Nanobody design against a Rhizobium VapC family toxin

Target, a type II toxin-antitoxin system VapC family toxin from Rhizobium: MRVIDSSVWIEILADGPCAGRLLEDVPAPQEIAMPSIIELELAKWIAREADSATLRKFLAFSSQCISAPLDTKRALMAAEVHRDLKLATADAIVYAAALEFEAELVTCDRHFESLPQVLYIPNK

Starting nanobody (VHH): EVQLVESGGGQVETGGSLRLSCQASGSGANSYMIAWFRQRPGKEREFVATITSSGRYTTYGSSVKGRFTISRDNAKSTVYLQMNSLKPEDTAVYYCYAFPGSDRSWGQGTQVTVSS

Computed backbone of the complex, before any changes:
């Protein structure tokens, strides 16, 4: 089980220099937990930097993933993660979901580098 | 800034139990999310369990879920790992770690040995 962070999806969708390497760490969609905050971040980025076809393709893929909506239980856990780890709110929501699903978080974001259950892949 | 000292390790037979303690001291000792990690012989450190500063939320590694319980007593600034149904593969040095942190946020470790 993995959570794939927005920083990874963005590198892949932009066909950036690390896209091919990052794809090796993206499992089949049935092995991905997809927090709704990541869907929000990707929808915003795609609307700004890509097109409606790209959005439809992403949503079709995301619909095959395991859904992790921000419900009350996850929100309250994320609030404690935000306070305890000094992560920004979106990062705390993502990390709390990774902990709850016992999932490895795959990310290019250095803020996660030292945390348990994180595969940090620098994109520089 | 926070110092962690592990204790309670020792030798136990397969199927037995141990309780590890992680004593926190220093400024803000109760304000940290605390995790237990372990290092098995010849392996990298692996995640065991974590608990939020309030003690309200816990998470476990898949290999220990259902057998180990993390808890804390903030009046004593201590985090506990109750280890039940121990197996030879649980033999490791157990470390506690305070988040967010650096190399200094680790305790020195306590040895657990599970004999056949």
């Amino acid at each position: 089980m993995r959570v794939i962070d927005s920083s990874v999806w963005i590198e892949i969708l932009a066909d950036g220099p690390c896209a091919g390497r990052l794809l090796e760490d993206v499992p089949a969609p049935q092995e991905i937990a997809m927090p709704s905050i990541i869907e929000l971040e990707l929808a915003k980025w795609i609307a700004r930097e890509a097109d409606s076809a790209t959005l439809r393709k992403f949503l079709a893929f995301s619909s095959q993933c395991i859904s992790a909506p921000l419900d009350t239980k996850r929100a309250l856990m994320a609030a404690e993660v935000h306070r305890d780890l000094k992560l920004a709110t979106a990062d705390a929501i993502v990390y709390a979901a990774a902990l709850e699903f016992e999932a490895e978080l795959v990310t290019c974001d250095r803020h996660f580098e030292s945390l348990p259950q994180v595969l940090y892949i620098p994109n520089k | 800034e926070v110092q962690l000292v592990e204790s309670g390790g020792g030798q136990v037979e397969t199927g037995g139990s141990l309780r590890l303690s992680c004593q926190a001291s220093g400024s803000g000792a109760n304000s940290y999310m605390i995790a237990w990690f372990r290092q098995r012989p010849g392996k990298e450190r692996e995640f065991v369990a974590t608990i939020t500063s309030s003690g309200r939320y816990t998470t476990y590694g898949s290999s220990v879920k259902g057998r180990f319980t993390i808890s804390r007593d903030n009046a004593k600034s201590t985090v506990y790992l109750q280890m039940n149904s121990l197996k030879p593969e649980d033999t490791a040095v157990y470390y506690c770690y305070a988040f967010p942190g650096s190399d200094r946020s680790w305790g020195q470790g306590t040895q657990v040995t599970v004999s056949s």

The site combined a helical surface of the target, including L76, M77, E80, D84 and L99, with loop residues such as E102, L115, P116 and Q117. At the start, the binder's CDR2 lay along the helical part, while its CDR3 and framework residues F37 and F47 covered the region around target P116. Residues are numbered sequentially along each chain, not by an antibody scheme. All structures and binding outcomes here were computed, and none was measured.

The first candidate, T52->S, was predicted to underperform the starting design. Binder T52, in CDR2, had hydrogen-bonded to target E80 and rested against it. Serine keeps the hydroxyl but lacks the methyl that may have held it in position, and the variant could not be placed reliably on the target. T52 stayed.

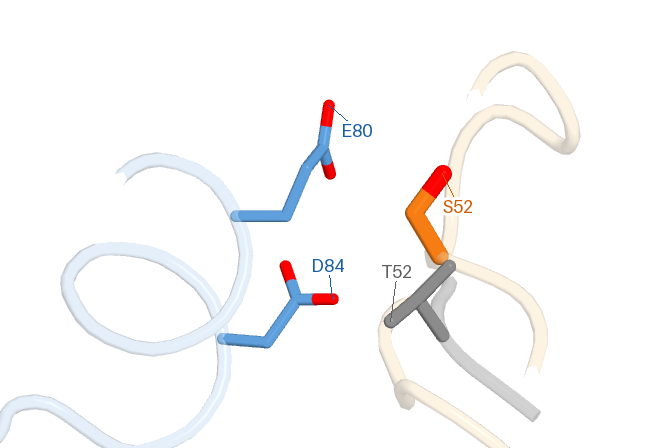
T52->S near target E80 and D84, with the old side chain in gray, the new one in orange and target residues in blue. These views use one predicted model apiece and draw its polar contacts as dashes; only those that persist from model to model count as bonds in the text.

The T59->N candidate was modelled to bind less tightly than the starting design. Binder T59, also in CDR2, had leaned on target L99. With asparagine there, no dependable binding arrangement emerged, perhaps because the larger, more polar amide fitted poorly beside the leucine. The swap was dropped.

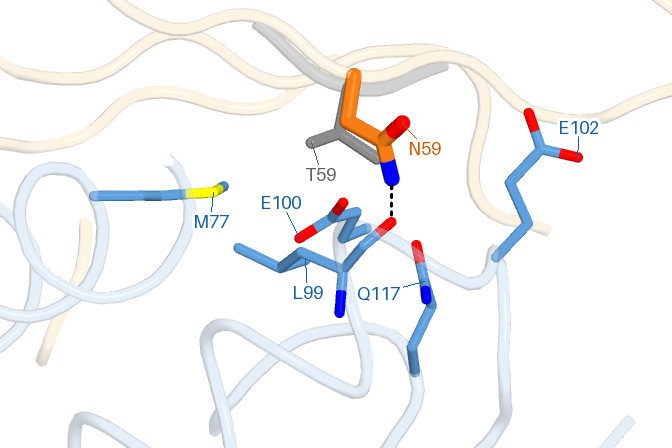
T59->N with target M77, L99, E100, E102 and Q117.

The G28->I candidate's affinity was estimated to be close to that of the starting design. Neither glycine nor isoleucine at this CDR1 position kept up a contact with the target, so the added hydrophobic bulk apparently had nothing to act on. G28 was retained.

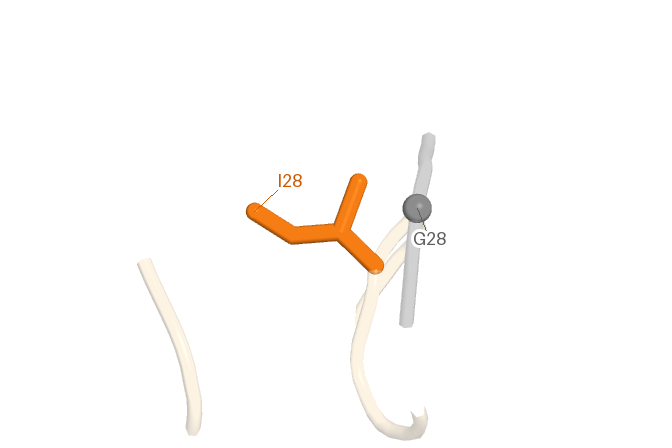
G28->I, with no target residue near enough to be drawn.

With F99->L, predicted binding rose sharply. Binder F99, in CDR3, had touched target L85, L115 and P116, whereas the leucine touched only P116. The shorter contact list did not explain the gain, though a rigid aromatic ring may have been an awkward fit here. This candidate became the best design so far.

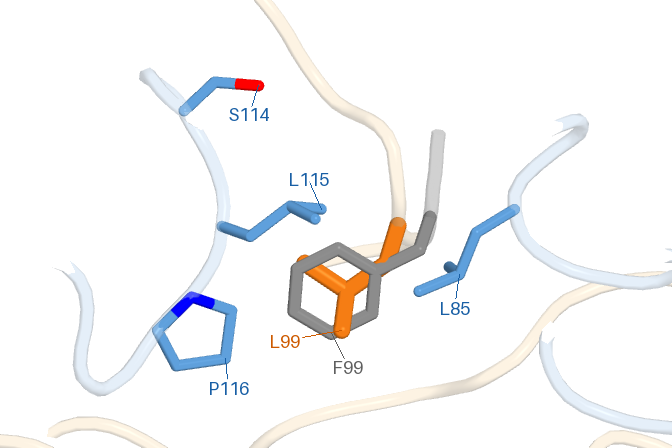
F99->L among target L85, S114, L115 and P116.

Changing that design by Y57->M impaired predicted binding. Binder Y57, in CDR2, had lain against target M77 and E80. Methionine kept M77, left E80 and reached target A96 and L99. Binder M33 and T59 also gained contacts around target L99, but these did not compensate, suggesting that a flat ring suited this helical surface better than a flexible chain. Y57 stayed.

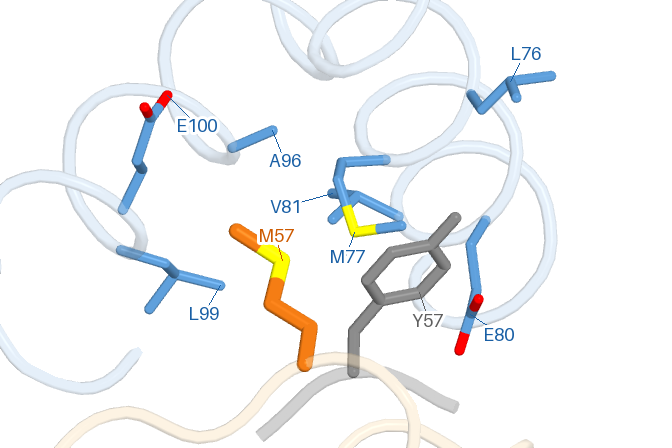
Y57->M with nearby target residues including M77, E80, A96 and L99.

T52->S, now made on the design carrying F99->L, was predicted to fall far short of it. Threonine's hydrogen bond to target E80 again gave way to an uncertain placement of the binder. The same result on two backgrounds suggested that a hydroxyl alone was not enough at this position, and the swap was discarded.

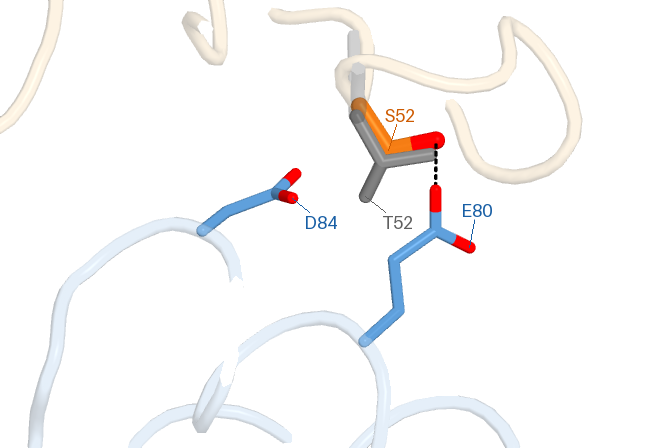
T52->S in the design carrying F99->L, beside target E80 and D84.

The Y57->F candidate was modelled to bind about as tightly as the best design so far. Phenylalanine preserved the contacts with target M77 and E80 and added one with L76. The ring therefore seemed to do the useful work, with the tyrosine hydroxyl dispensable. With no clear gain, tyrosine was kept.

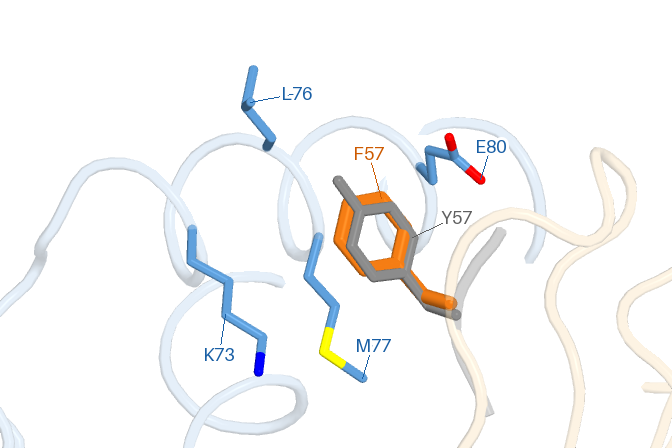
Y57->F with target K73, L76, M77 and E80.

For Y57->K, estimated affinity was much lower than that of the best design so far. Lysine might in principle have paired with target E80, but the variant had no well-defined position on the target. A flexible, charged chain was probably a poor replacement for a ring lying over target M77, and it was not adopted.

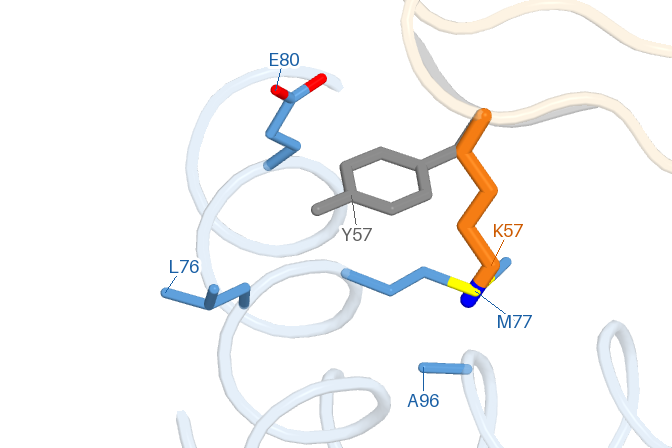
Y57->K laid onto the earlier design's pose, with target L76, M77, E80 and A96.

With L99->R in the binder, predicted binding rose. The leucine had touched only target P116, while arginine lay along target S114 and L115 and hydrogen-bonded to the backbone of H111 and E113. Its long chain and terminal hydrogen-bond donors are well suited to reaching exposed backbone carbonyls. Binder Y97 also gained hydrogen bonds to target S114, and binder T59 gained one to the backbone of target L99, so the benefit may have been shared. This became the best design so far.

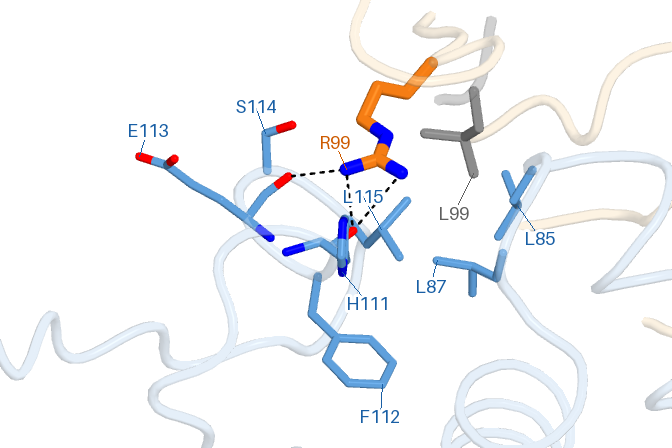
Binder L99->R with nearby target residues including H111, E113, S114 and L115.

Making Y57->M on the design with R99 greatly impaired predicted binding. The tyrosine's contacts with target M77 and E80 were lost, and this time the methionine variant found no reliable alternative arrangement. The improved CDR3 evidently did not make up for the missing ring, so Y57 remained.

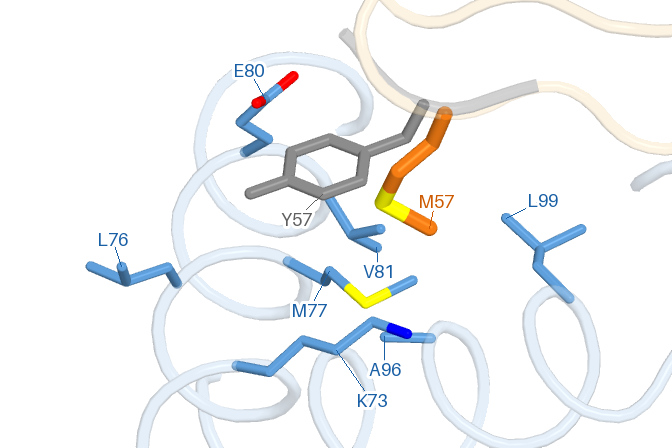
Y57->M in the design carrying R99, with nearby target residues including L76, M77, E80 and L99.

The R99->Y candidate was predicted to underperform the best design so far by a wide margin. Tyrosine gave up the hydrogen bonds to the backbone of target H111 and E113 and touched L85, L115 and P116, as the original phenylalanine had. The binder shifted, gaining some contacts but losing those of its F47 with target P116 and its K65 with target E102, along with the T59 hydrogen bond. Both aromatics tried here had now fared worse than arginine, consistent with a poor fit for rings. R99 stayed.

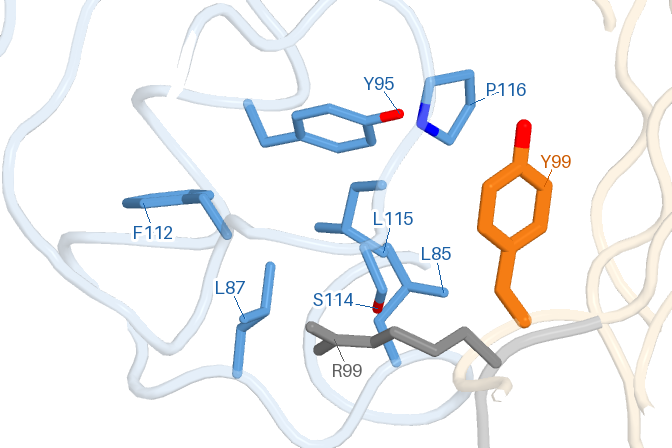
R99->Y with nearby target residues including L85, S114, L115 and P116.

The Y57->R candidate was modelled to bind far less tightly than the best design so far. As with lysine, the ring's contacts with target M77 and E80 were replaced by no convincing interface. Being near a glutamate was apparently not enough to make a positive charge useful here, and the swap was dropped.

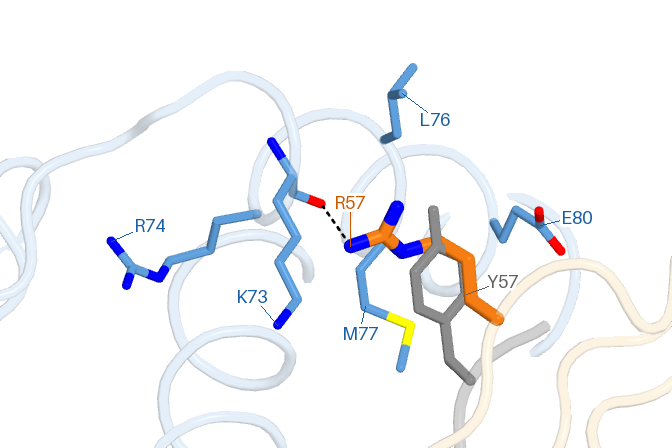
Y57->R with target K73, R74, L76, M77 and E80.

The Y97->F candidate's affinity was estimated to be much lower than that of the best design so far. Binder Y97, in CDR3, had hydrogen-bonded to both the backbone and the side chain of target S114. Without the hydroxyl, the ring only grazed S114 and P116. Binder R99 also lost its contact with S114, and T59 lost its hydrogen bond. Unlike the hydroxyl of Y57, this one appeared to anchor the interface, and Y97 was kept.

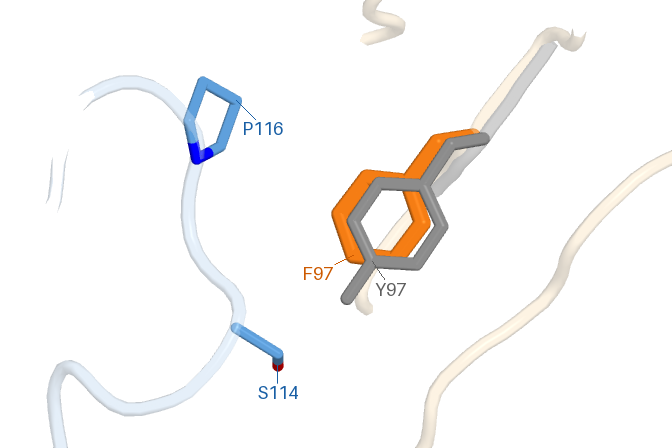
Y97->F beside target S114 and P116.

With S53->T, predicted binding dropped steeply. Binder S53, in CDR2, had hydrogen-bonded to target D84 through both its backbone and its side chain. Threonine also offers a hydroxyl, yet the variant had no trustworthy bound position. Its extra methyl may have crowded this close polar contact, and serine stayed.

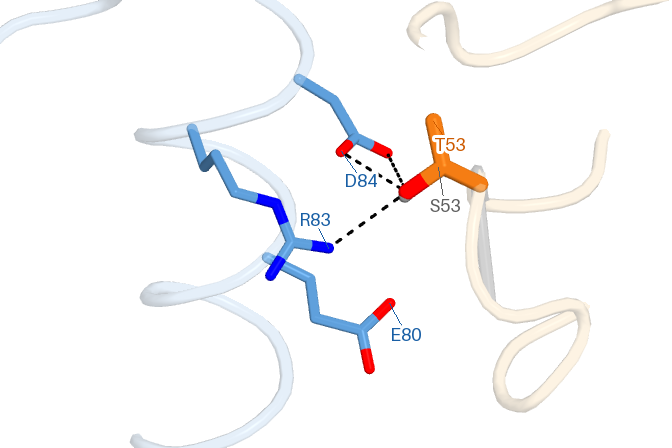
S53->T with target E80, R83 and D84.

Changing the binder by S54->N strongly impaired predicted binding. Both serine and asparagine at this CDR2 position hydrogen-bonded to target E80, so the local contacts did not account for the loss. Elsewhere, binder Y57 gained a contact with target L76 while T59 lost its hydrogen bond to the backbone of target L99, hinting that the larger residue had nudged the loop. The swap was not kept.

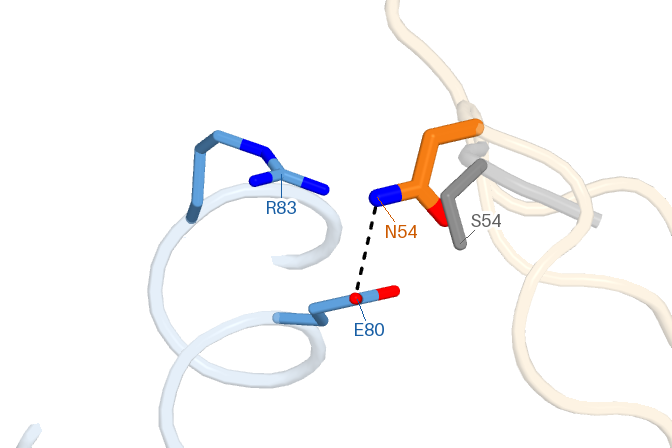
S54->N beside target E80 and R83.

The S31->P candidate was predicted to fare far worse than the best design so far. Binder S31, in CDR1, had only brushed target D84, and proline made no lasting contact, while binder S53 gained a backbone hydrogen bond to target E80. These small changes did not explain so large a loss. Proline restricts the backbone and may have distorted CDR1, so S31 remained.

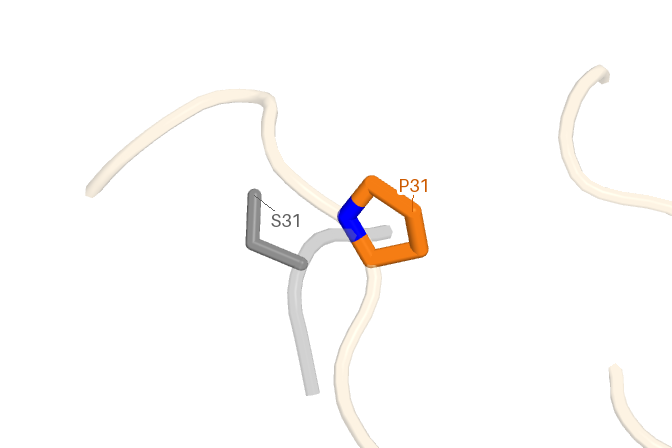
S31->P, with no target residue close enough to appear.

The R56->K candidate was modelled to bind about as tightly as the best design so far. Binder R56, in CDR2, had formed a salt bridge with target E80, while lysine held no regular contact, and binder R99 no longer rested on target S114. The salt bridge thus seemed to contribute little, although this swap preserved the positive charge. R56 was retained.

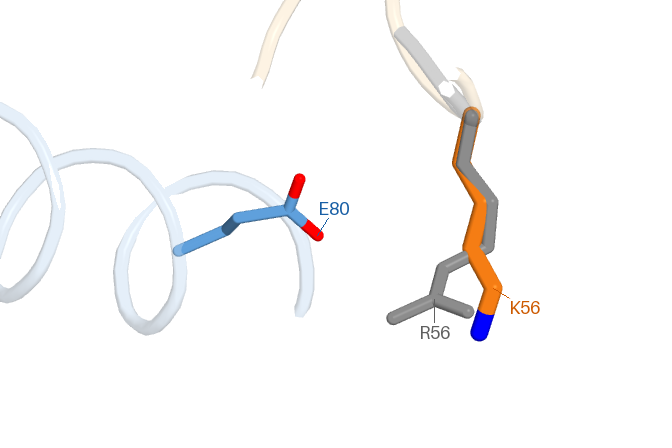
R56->K near target E80.

For S53->V, estimated affinity was far below that of the best design so far. Valine still touched target D84 but made neither of serine's hydrogen bonds, and binder Y97 lost one of its bonds to target S114. Valine and threonine both branch close to the backbone, which suggested that this position needed a small, unbranched residue as well as a hydrogen-bond donor. S53 stayed.

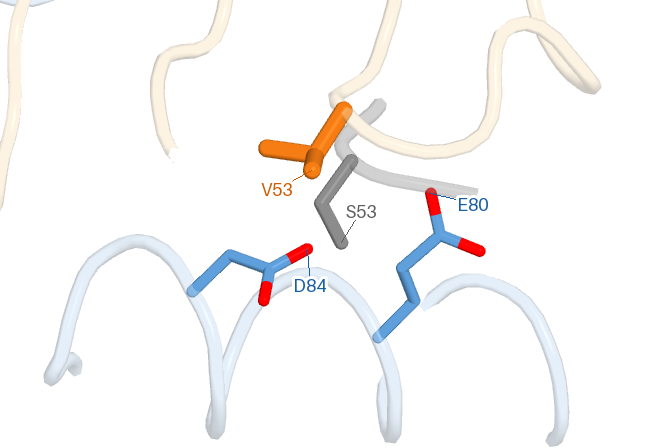
S53->V beside target E80 and D84.

With T59->S, predicted binding rose. Serine kept threonine's contact with target L99 and the hydrogen bond to its backbone, but no longer touched target E102. Binder Y60 gained a backbone hydrogen bond to E102, and binder R99 gained a hydrogen bond to target S114. Removing the methyl may have let the strand settle closer, which would also fit the earlier result with the larger asparagine. The swap was carried forward.

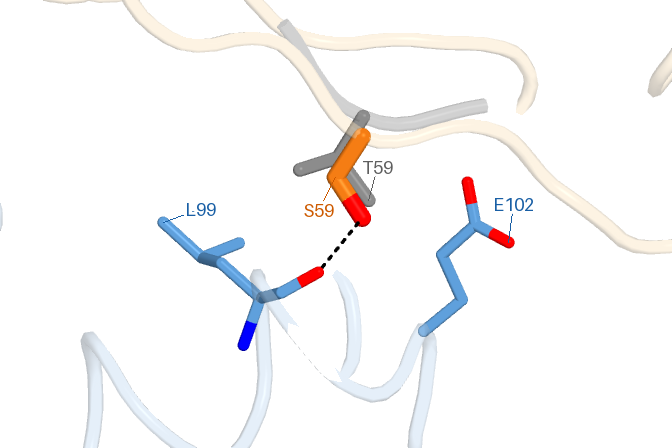
T59->S beside target L99 and E102.

That candidate was the best design overall. It differed from the start by T59->S/F99->R, with the arginine reached by way of leucine. It was predicted to bind far better than the starting nanobody, and its interface was modelled with confidence.

Final sequence: EVQLVESGGGQVETGGSLRLSCQASGSGANSYMIAWFRQRPGKEREFVATITSSGRYTSYGSSVKGRFTISRDNAKSTVYLQMNSLKPEDTAVYYCYARPGSDRSWGQGTQVTVSS

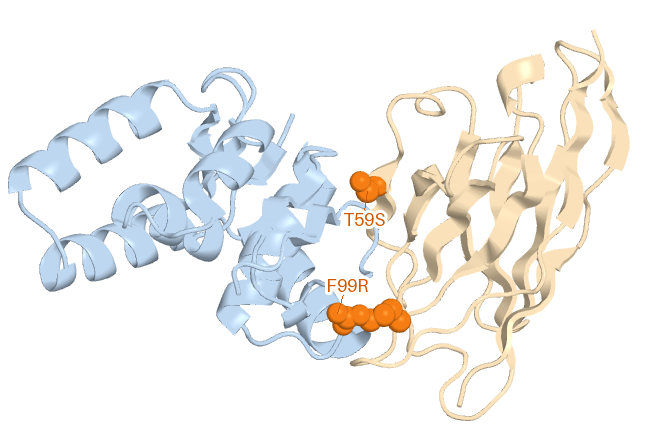
The whole final complex, with the target in pale blue, the binder in pale orange and the side chains that differ from the start as orange spheres.

The predictions favored a binder that held two polar regions of this target. At target E80 and D84, they favored closely fitted hydroxyl residues in CDR2: threonine at 52 and serines at 53 and 54. At the target loop around H111 to L115, they favored arginine at binder position 99 to reach the backbone and tyrosine at 97 to hydrogen-bond to S114. Binder position 57 needed an aromatic ring, tyrosine or phenylalanine, over target M77 and E80, and position 59 did best with a small serine bonded to the backbone of target L99.

Other modelled contacts were never tested by a swap: binder M33 against target L85 and its neighbours, A35, F37 and F47 around target P116, and salt bridges from K65 to target E102 and from R104 to target E113. Binder positions 28 and 56 tolerated the swaps tried. The predictions argued against aromatics at binder position 99, flexible or positively charged chains at 57, branching at 53, asparagine at 54 or 59, proline at 31, and removing either the methyl of T52 or the hydroxyl of Y97.